Mutating a minibinder against a Skermanella PilZ domain-containing protein

The target was a PilZ domain-containing protein from Skermanella.

Target sequence: MPTETRQLVFTDDEVTAALAAHNRMSQSRLFVGRIVSCRVRPGDDPAVDLTLRHETTGGTYQLAFGADVVGPALIRYCLEINIPLPRRGRKGFLTVQGRIAMTVTLEPHADPVC

Starting binder sequence: DIIKEIIELLKKNGFSDITLEKFGNFYDIWAEDSKDGEDYLFLFIKKKDKWTMYAWDGSKFEGQLTLEEIKEMIENR

Structure prediction before any mutation:
């Protein structure tokens, strides 16, 4: 049976917004300060390096977050802005040309294949 | 197994159309609340033999949650 795969490719600005919102709405803060830049690490295990600025001191620092933080942040982003997430299908994250993408692989059902 | 336990709890508490999928290094559980038709999402992430948990109740995405908080959300809604 044929399979179907969708990709949701996120811009760096979207990843930044998702992490910022996730940090504000989480019960425990993941980081302090303002995100100045977000660099997506290449590879099969998507991760980001954030450059952050303390708002009170103006100093900068870096933190790294893996898929265990970035994944929930992007899922929250999709849910909160009403991007449809299929209920069924194997989901994952990867990088596409330097951007994080969520993949959804739908197993075929009785539905016709185009 | 914590995943199986939560699925059984969902069934007992009026949730339907329950699915379990693997999502990279974590699992998603979708379930429909029979009372209002809202979709709930539970995320379970295993790291270093420890689980991290998040939940979406149709309007609010919460985490990190303890297993007890997840169970209370399911049982006492």
């Amino acid at each position: 049976m044929p399979t179907e795969t969708r990709q949701l490719v996120f811009t760096d600005d979207e990843v930044t917004a998702a992490l910022a919102a996730h940090n504000r709405m989480s019960q425990s803060r993941l980081f302090v300060g303002r995100i100045v830049s977000c660099r997506v690490r290449p590879g099969d295990d998507p991760a980001v390096d954030l450059t952050l600025r303390h708002e009170t001191t103006g100093g900068t620092y870096q933190l790294a977050f893996g898929a265990d933080v970035v994944g929930p942040a992007l899922i929250r982003y999709c849910l909160e802005i009403n991007i449809p997430l299929p209920r069924r299908g194997r989901k994952g994250f990867l990088t596409v040309q330097g951007r994080i993408a969520m993949t959804v692989t739908l197993e075929p059902h009785a539905d016709p294949v185009c | 197994d914590i995943i199986k336990e939560i699925i059984e709890l969902l069934k007992k508490n009026g949730f339907s159309d329950i699915t379990l999928e693997k999502f990279g290094n974590f699992y998603d559980i979708w379930a429909e609340d029979s009372k209002d038709g809202e979709d709930y999402l539970f995320l379970f992430i295993k790291k270093k033999d420890k689980w991290t948990m998040y939940a979406w109740d149709g309007s609010k995405f919460e985490g990190q949650l303890t297993l007890e908080e997840i169970k209370e959300m399911i049982e006492n809604r």

All structures and outcomes here were computed predictions, and binding was never measured.

The first mutant combined F23->I in strand 1, Y54->F in strand 4 and F61->L in a loop, and computed binding went down sharply. The binder's F23 had rested against target I75, K91, G92, F93 and M102, Y54 against H22 and P72, and F61 against R76 and L79. The mutant could not be placed reliably, so its contacts offered no explanation. The starting design remained the baseline.

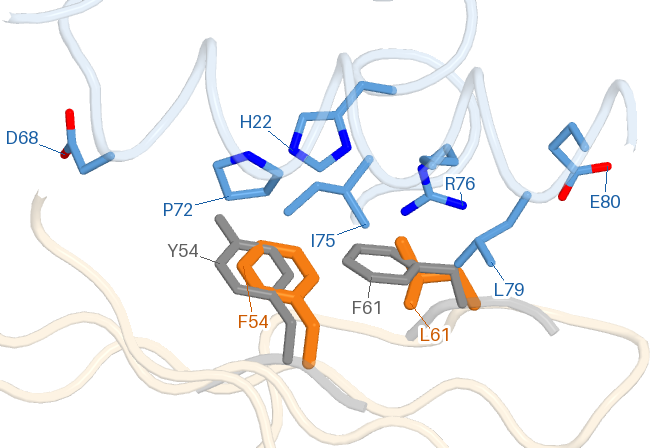
F61->L and Y54->F near target H22, P72, R76 and L79, with old side chains in gray, new ones in orange and target residues in blue. Each close-up shows one of several predicted models, with close polar atoms joined by dashes; a bond that most other predictions lack is treated as absent in the text.

With E21->Q in strand 1 and G24->P in the following loop, the modelled interaction got stronger. E21 had contacted target G89, whereas Q21 lay against R90 and K91 and hydrogen bonded to the K91 backbone. Position 24 merely grazed the target before and after, so any benefit from proline may have come from stiffening the loop. Binder I18 also gained a backbone hydrogen bond with target V113. Both mutations entered the baseline.

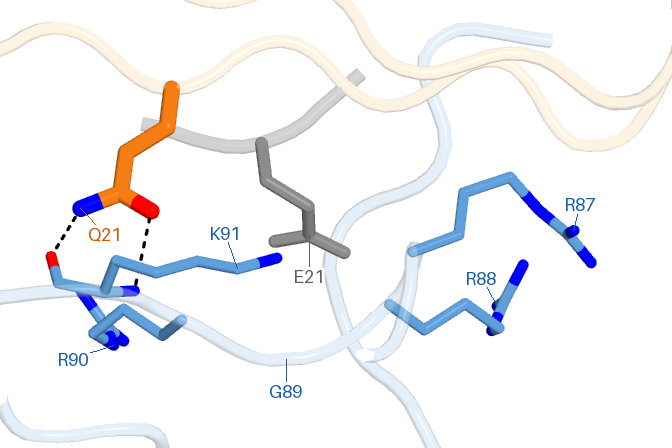
E21->Q beside the target stretch from R87 to K91.

K46->N in strand 3, together with the loop mutation F61->L, was predicted to weaken binding greatly. Neither residue at position 46 had a steady target contact. At 61, leucine still met target M25 and R76 but lost L79, suggesting that it covered less of this surface than the aromatic ring. The baseline was unchanged.

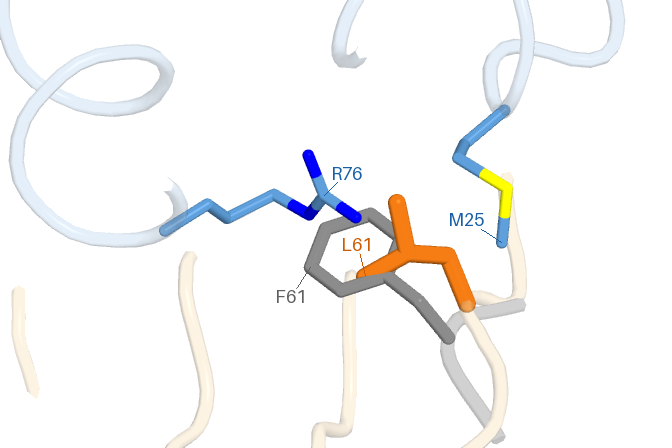
F61->L near target M25 and R76, with the old binder overlaid on the new pose.

The loop mutations E62->Y, G63->P and Q64->E came together, and computed binding went up. All three positions had only brushed the target, and Y62 still did. P63, however, settled against target M25, while E64 hydrogen bonded to the backbones of M25 and Q27. A more rigid loop may have lined up these contacts, although no single mutation could be credited. All three were carried forward.

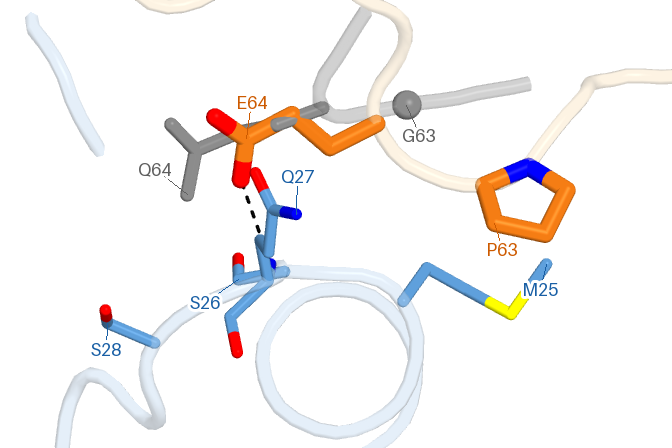
Q64->E and G63->P alongside target M25, S26, Q27 and S28.

Pairing D28->W in strand 2 with D39->S in strand 3 made the modelled interaction much weaker. Tryptophan reached target I75 and K91, where D28 had only skimmed K91. Serine kept a hydrogen bond to target R87 but could not replace the salt bridge from D39, and binder D17 and E32 stopped nestling against that arginine. The added nonpolar contact apparently did not cover these losses, and neither mutation was kept.

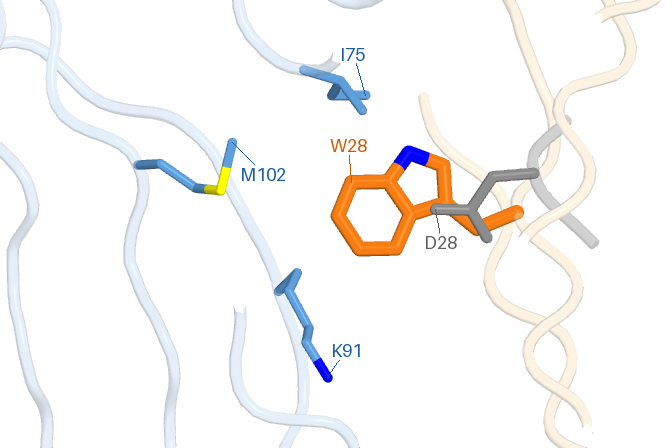
D28->W with target I75, K91 and M102.

Computed binding fell steeply with P24->G in the loop and E32->A in strand 2. Glycine lost proline's faint contact with target D45 and probably loosened the turn. Alanine removed the salt bridge between E32 and target R87, again taking an acidic partner from that positively charged side chain. The baseline stood.

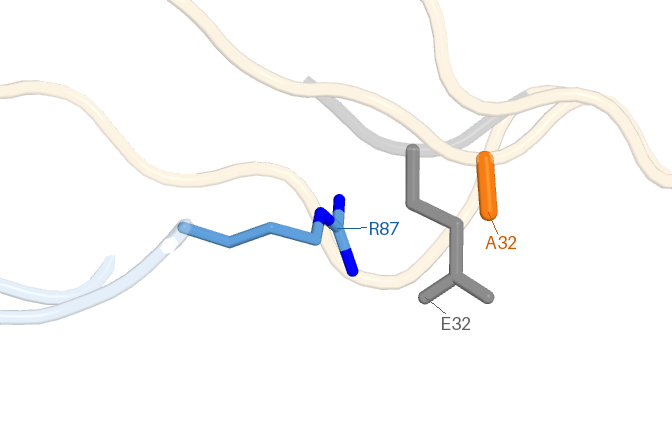
E32->A next to target R87.

The loop mutation P24->Y plus I45->L in strand 3 was predicted to weaken binding substantially. Tyrosine spread over target D45, P46, A67 and F93 and hydrogen bonded to the F93 backbone, far more than proline had done. L45 kept target D68 but lost P72. Losing proline's rigidity or isoleucine's shape may have outweighed the new contacts, and the pair was dropped.

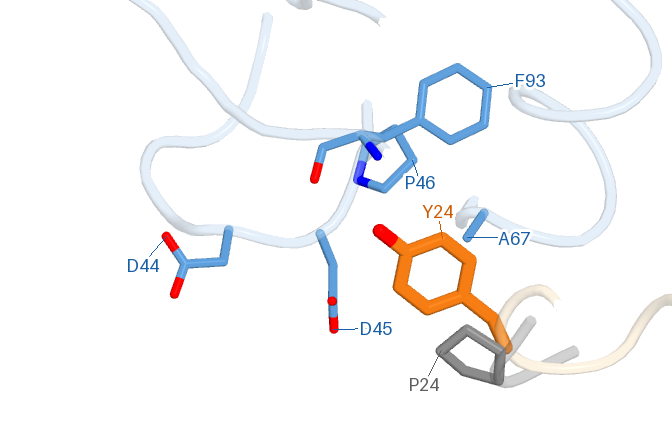
P24->Y among target D45, P46, A67 and F93.

When K47->L in strand 3 was combined with E64->D in the loop, the modelled interaction got far weaker. Leucine gave up lysine's salt bridge to target D68 and made only glancing contacts. The shorter D64 still hydrogen bonded to the target's Q27 backbone, but the backbone pairing with M25 disappeared. Either loss could have mattered, and the baseline was retained.

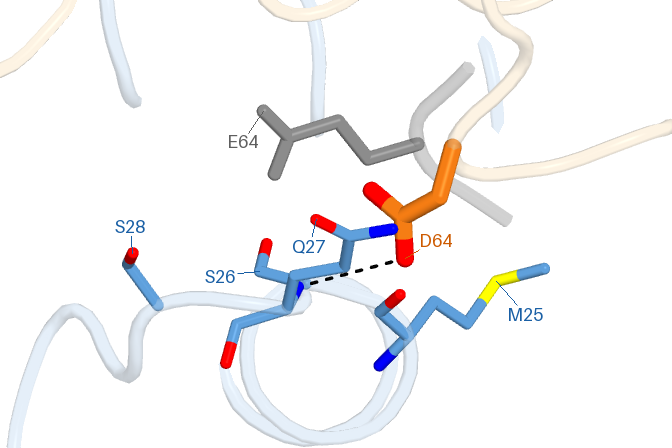
E64->D beside target M25, S26, Q27 and S28.

L43->A in strand 3 and Y54->F in strand 4 sent computed binding down a long way. L43 had sat against target P72 and I75, and the small alanine made no lasting contact. Position 54 lost target H22 and its hydrogen bond to S26, meeting I75 instead as the binder shifted. Binder F26 also left target A67 and G71. Removing leucine's bulk may have unseated the sheet from this helix, and the mutant was discarded.

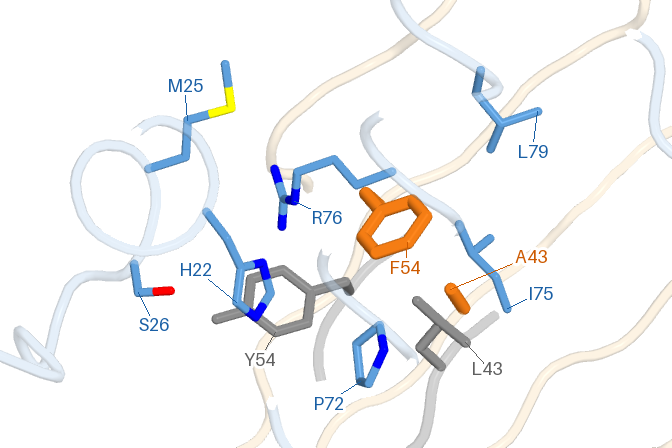
Y54->F and L43->A with target H22, S26, P72 and I75.

A mutant with the loop mutations D17->E, P24->F and E64->D was predicted to bind much more weakly. D17 had formed salt bridges with target R87 and R88, yet the equally charged E17 held no steady contact, suggesting that geometry mattered too. F24 reached target P46, A67 and F93, while D64 again lost the backbone pairing with target M25. None of the three was adopted.

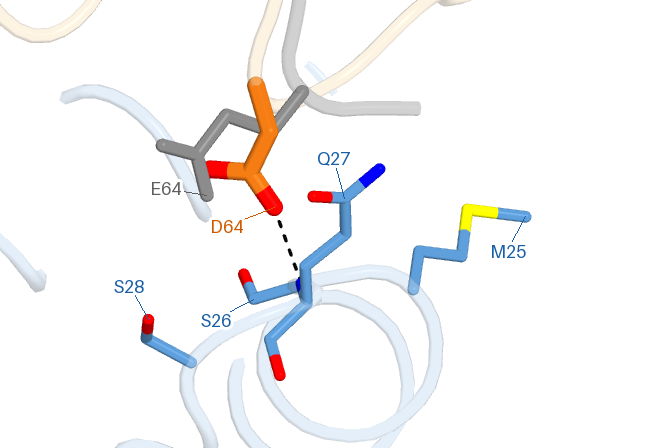
E64->D near the target segment from M25 to S28.

The modelled interaction weakened greatly with L43->F in strand 3 and P63->N in the loop. F43 retained target P72 and I75, and N63 added hydrogen bonds to target R76 and the M25 backbone, so the local contacts did not explain the drop. Elsewhere, binder F26, I45 and Y54 lost interactions with target I75, D68 and S26, respectively, perhaps because the larger ring disturbed its neighbours. The baseline stayed in place.

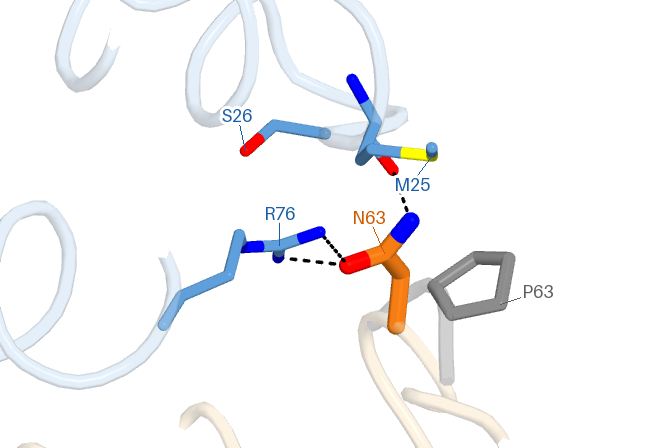
P63->N with target M25, S26 and R76.

K47->R in strand 3 with Y54->F in strand 4 was predicted to strengthen binding. Arginine preserved the salt bridge to target D68 and also reached V69. F54 lost the hydroxyl's hydrogen bond to target S26 but fitted against H22, M25 and S26. Both mutations joined the baseline. Y54->F had appeared in two much poorer mutants, so its companions may have caused those drops, though its own contribution was never isolated.

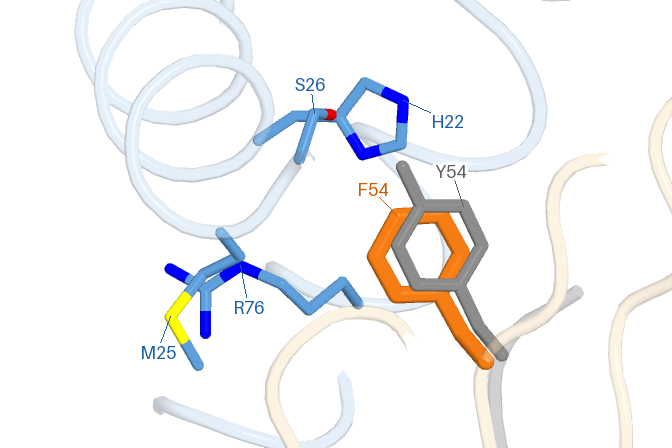
Y54->F among target H22, M25, S26 and R76.

With A55->G and W56->Y, both in strand 4, computed binding went down heavily. Position 55 had no steady target contact either way, and tyrosine met target L79 as tryptophan had. However, binder W30 lost target L85 and K91. Glycine tends to destabilize strands and tyrosine offers a smaller ring, so either might have altered how the sheet sat. Neither was carried forward.

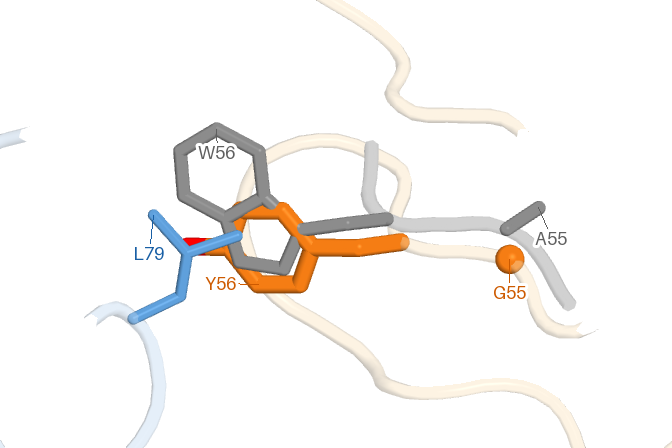
W56->Y and A55->G near target L79.

The loop pair F61->V and P63->W left the modelled interaction much weaker. Valine contacted target E80 in place of R76 and L79. W63 extended beyond proline's contact with target M25 to H22 and R76, but did not recover L79, which binder W30 also lost. As with F61->L, poorer coverage of L79 was a plausible cause. The baseline did not change.

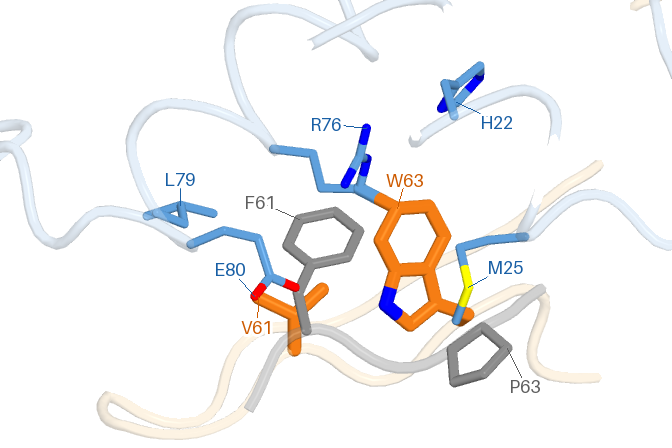
F61->V and P63->W with target H22, M25, R76, L79 and E80.

T19->E in strand 1, with Y62->E and E64->Q in the loop, was predicted to weaken binding. E19 gained a salt bridge to target R88 but gave up threonine's hydrogen bond to the R87 backbone and its contact with P112. Position 62 stayed peripheral, and Q64 reproduced the contacts of E64. That pointed tentatively to position 19, and the mutant was set aside.

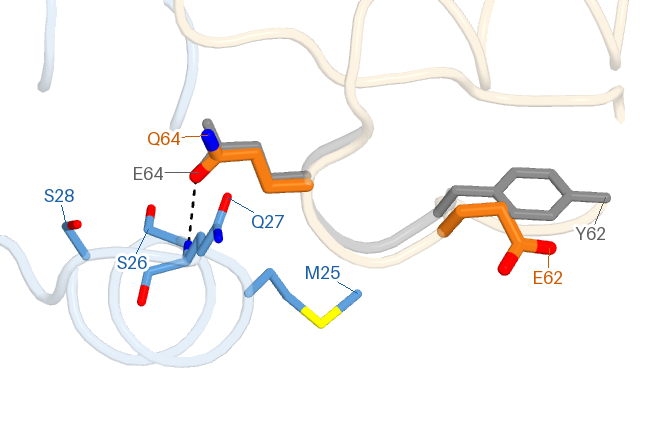
E64->Q and Y62->E beside target M25, S26, Q27 and S28.

Computed binding dropped sharply with Q21->E in strand 1 and E64->W in the loop. E21 kept glutamine's contacts and added a salt bridge to target K91, but binder D28 lost its own bridge to that lysine. W64 still hydrogen bonded to target M25, though no longer backbone to backbone, and it lost Q27. The bulky ring may have fitted this loop poorly. The baseline was kept.

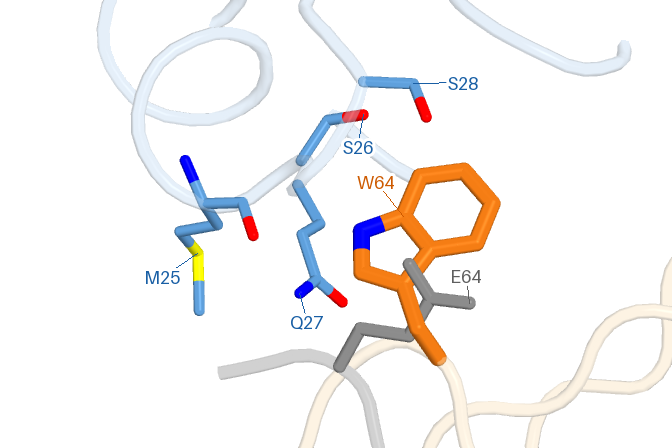
E64->W next to target M25, S26, Q27 and S28.

Combining I7->S in helix 1, P24->Y in the loop and D39->V in strand 3 made the modelled interaction far weaker. Serine lost a marginal contact with target V113 and may have destabilized the binder's fold. Tyrosine met target P46, where proline had grazed D45. Valine stayed against target R87 but could not form aspartate's salt bridge. These mutations were not retained.

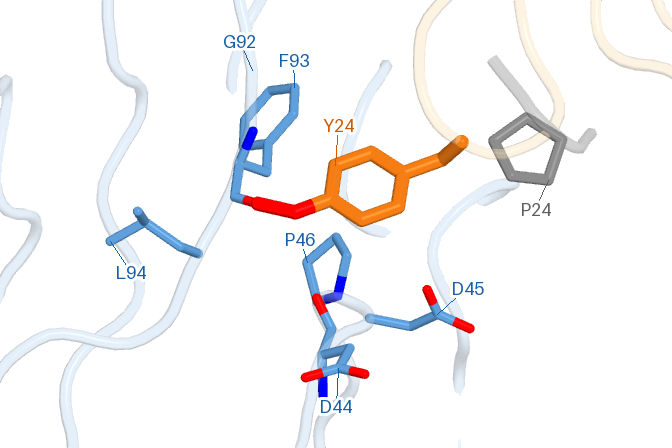
P24->Y near target D45, P46 and F93.

The best design overall carried E21->Q, G24->P, K47->R, Y54->F, E62->Y, G63->P and Q64->E. Its predicted binding was much stronger than that of the starting design, and its interface was modelled with confidence.

Final binder sequence: DIIKEIIELLKKNGFSDITLQKFPNFYDIWAEDSKDGEDYLFLFIKRKDKWTMFAWDGSKFYPELTLEEIKEMIENR

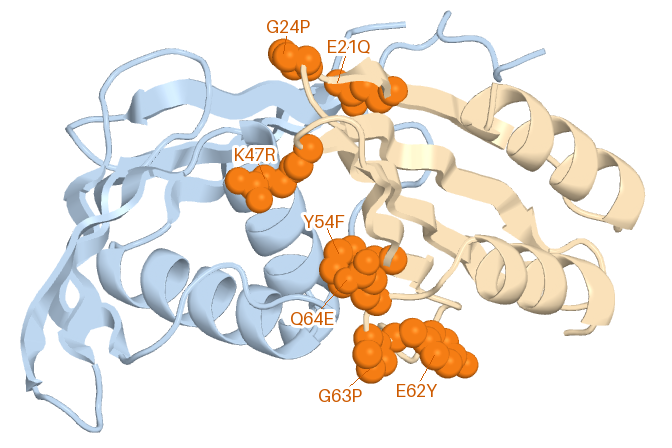
The whole final complex, with the target in pale blue, the binder in pale orange and side chains that differ from the start as orange spheres.

Because mutations always came in groups, the preferences at single positions remained inferences. The predictions favored acidic binder residues D17, E32 and D39 around target R87, and a basic residue at 47 facing target D68. They also favored a nonpolar face over the target helix from A67 to L79, with binder F26, L43 and I45 around target P72, and the aromatic W30, W56 and F61 around target L79. At one edge, binder I18, T19 and Q21 hydrogen bonded to the target backbone. At the other, binder F54 and P63 lay against target M25, and either glutamate or glutamine at 64 could pair with its backbone.

The predictions favored keeping proline at binder positions 24 and 63, since mutants with aromatic residues there fared much worse despite new contacts. They also argued against removing the acids around target R87, shrinking binder L43 or F61, or putting aspartate or tryptophan at binder position 64.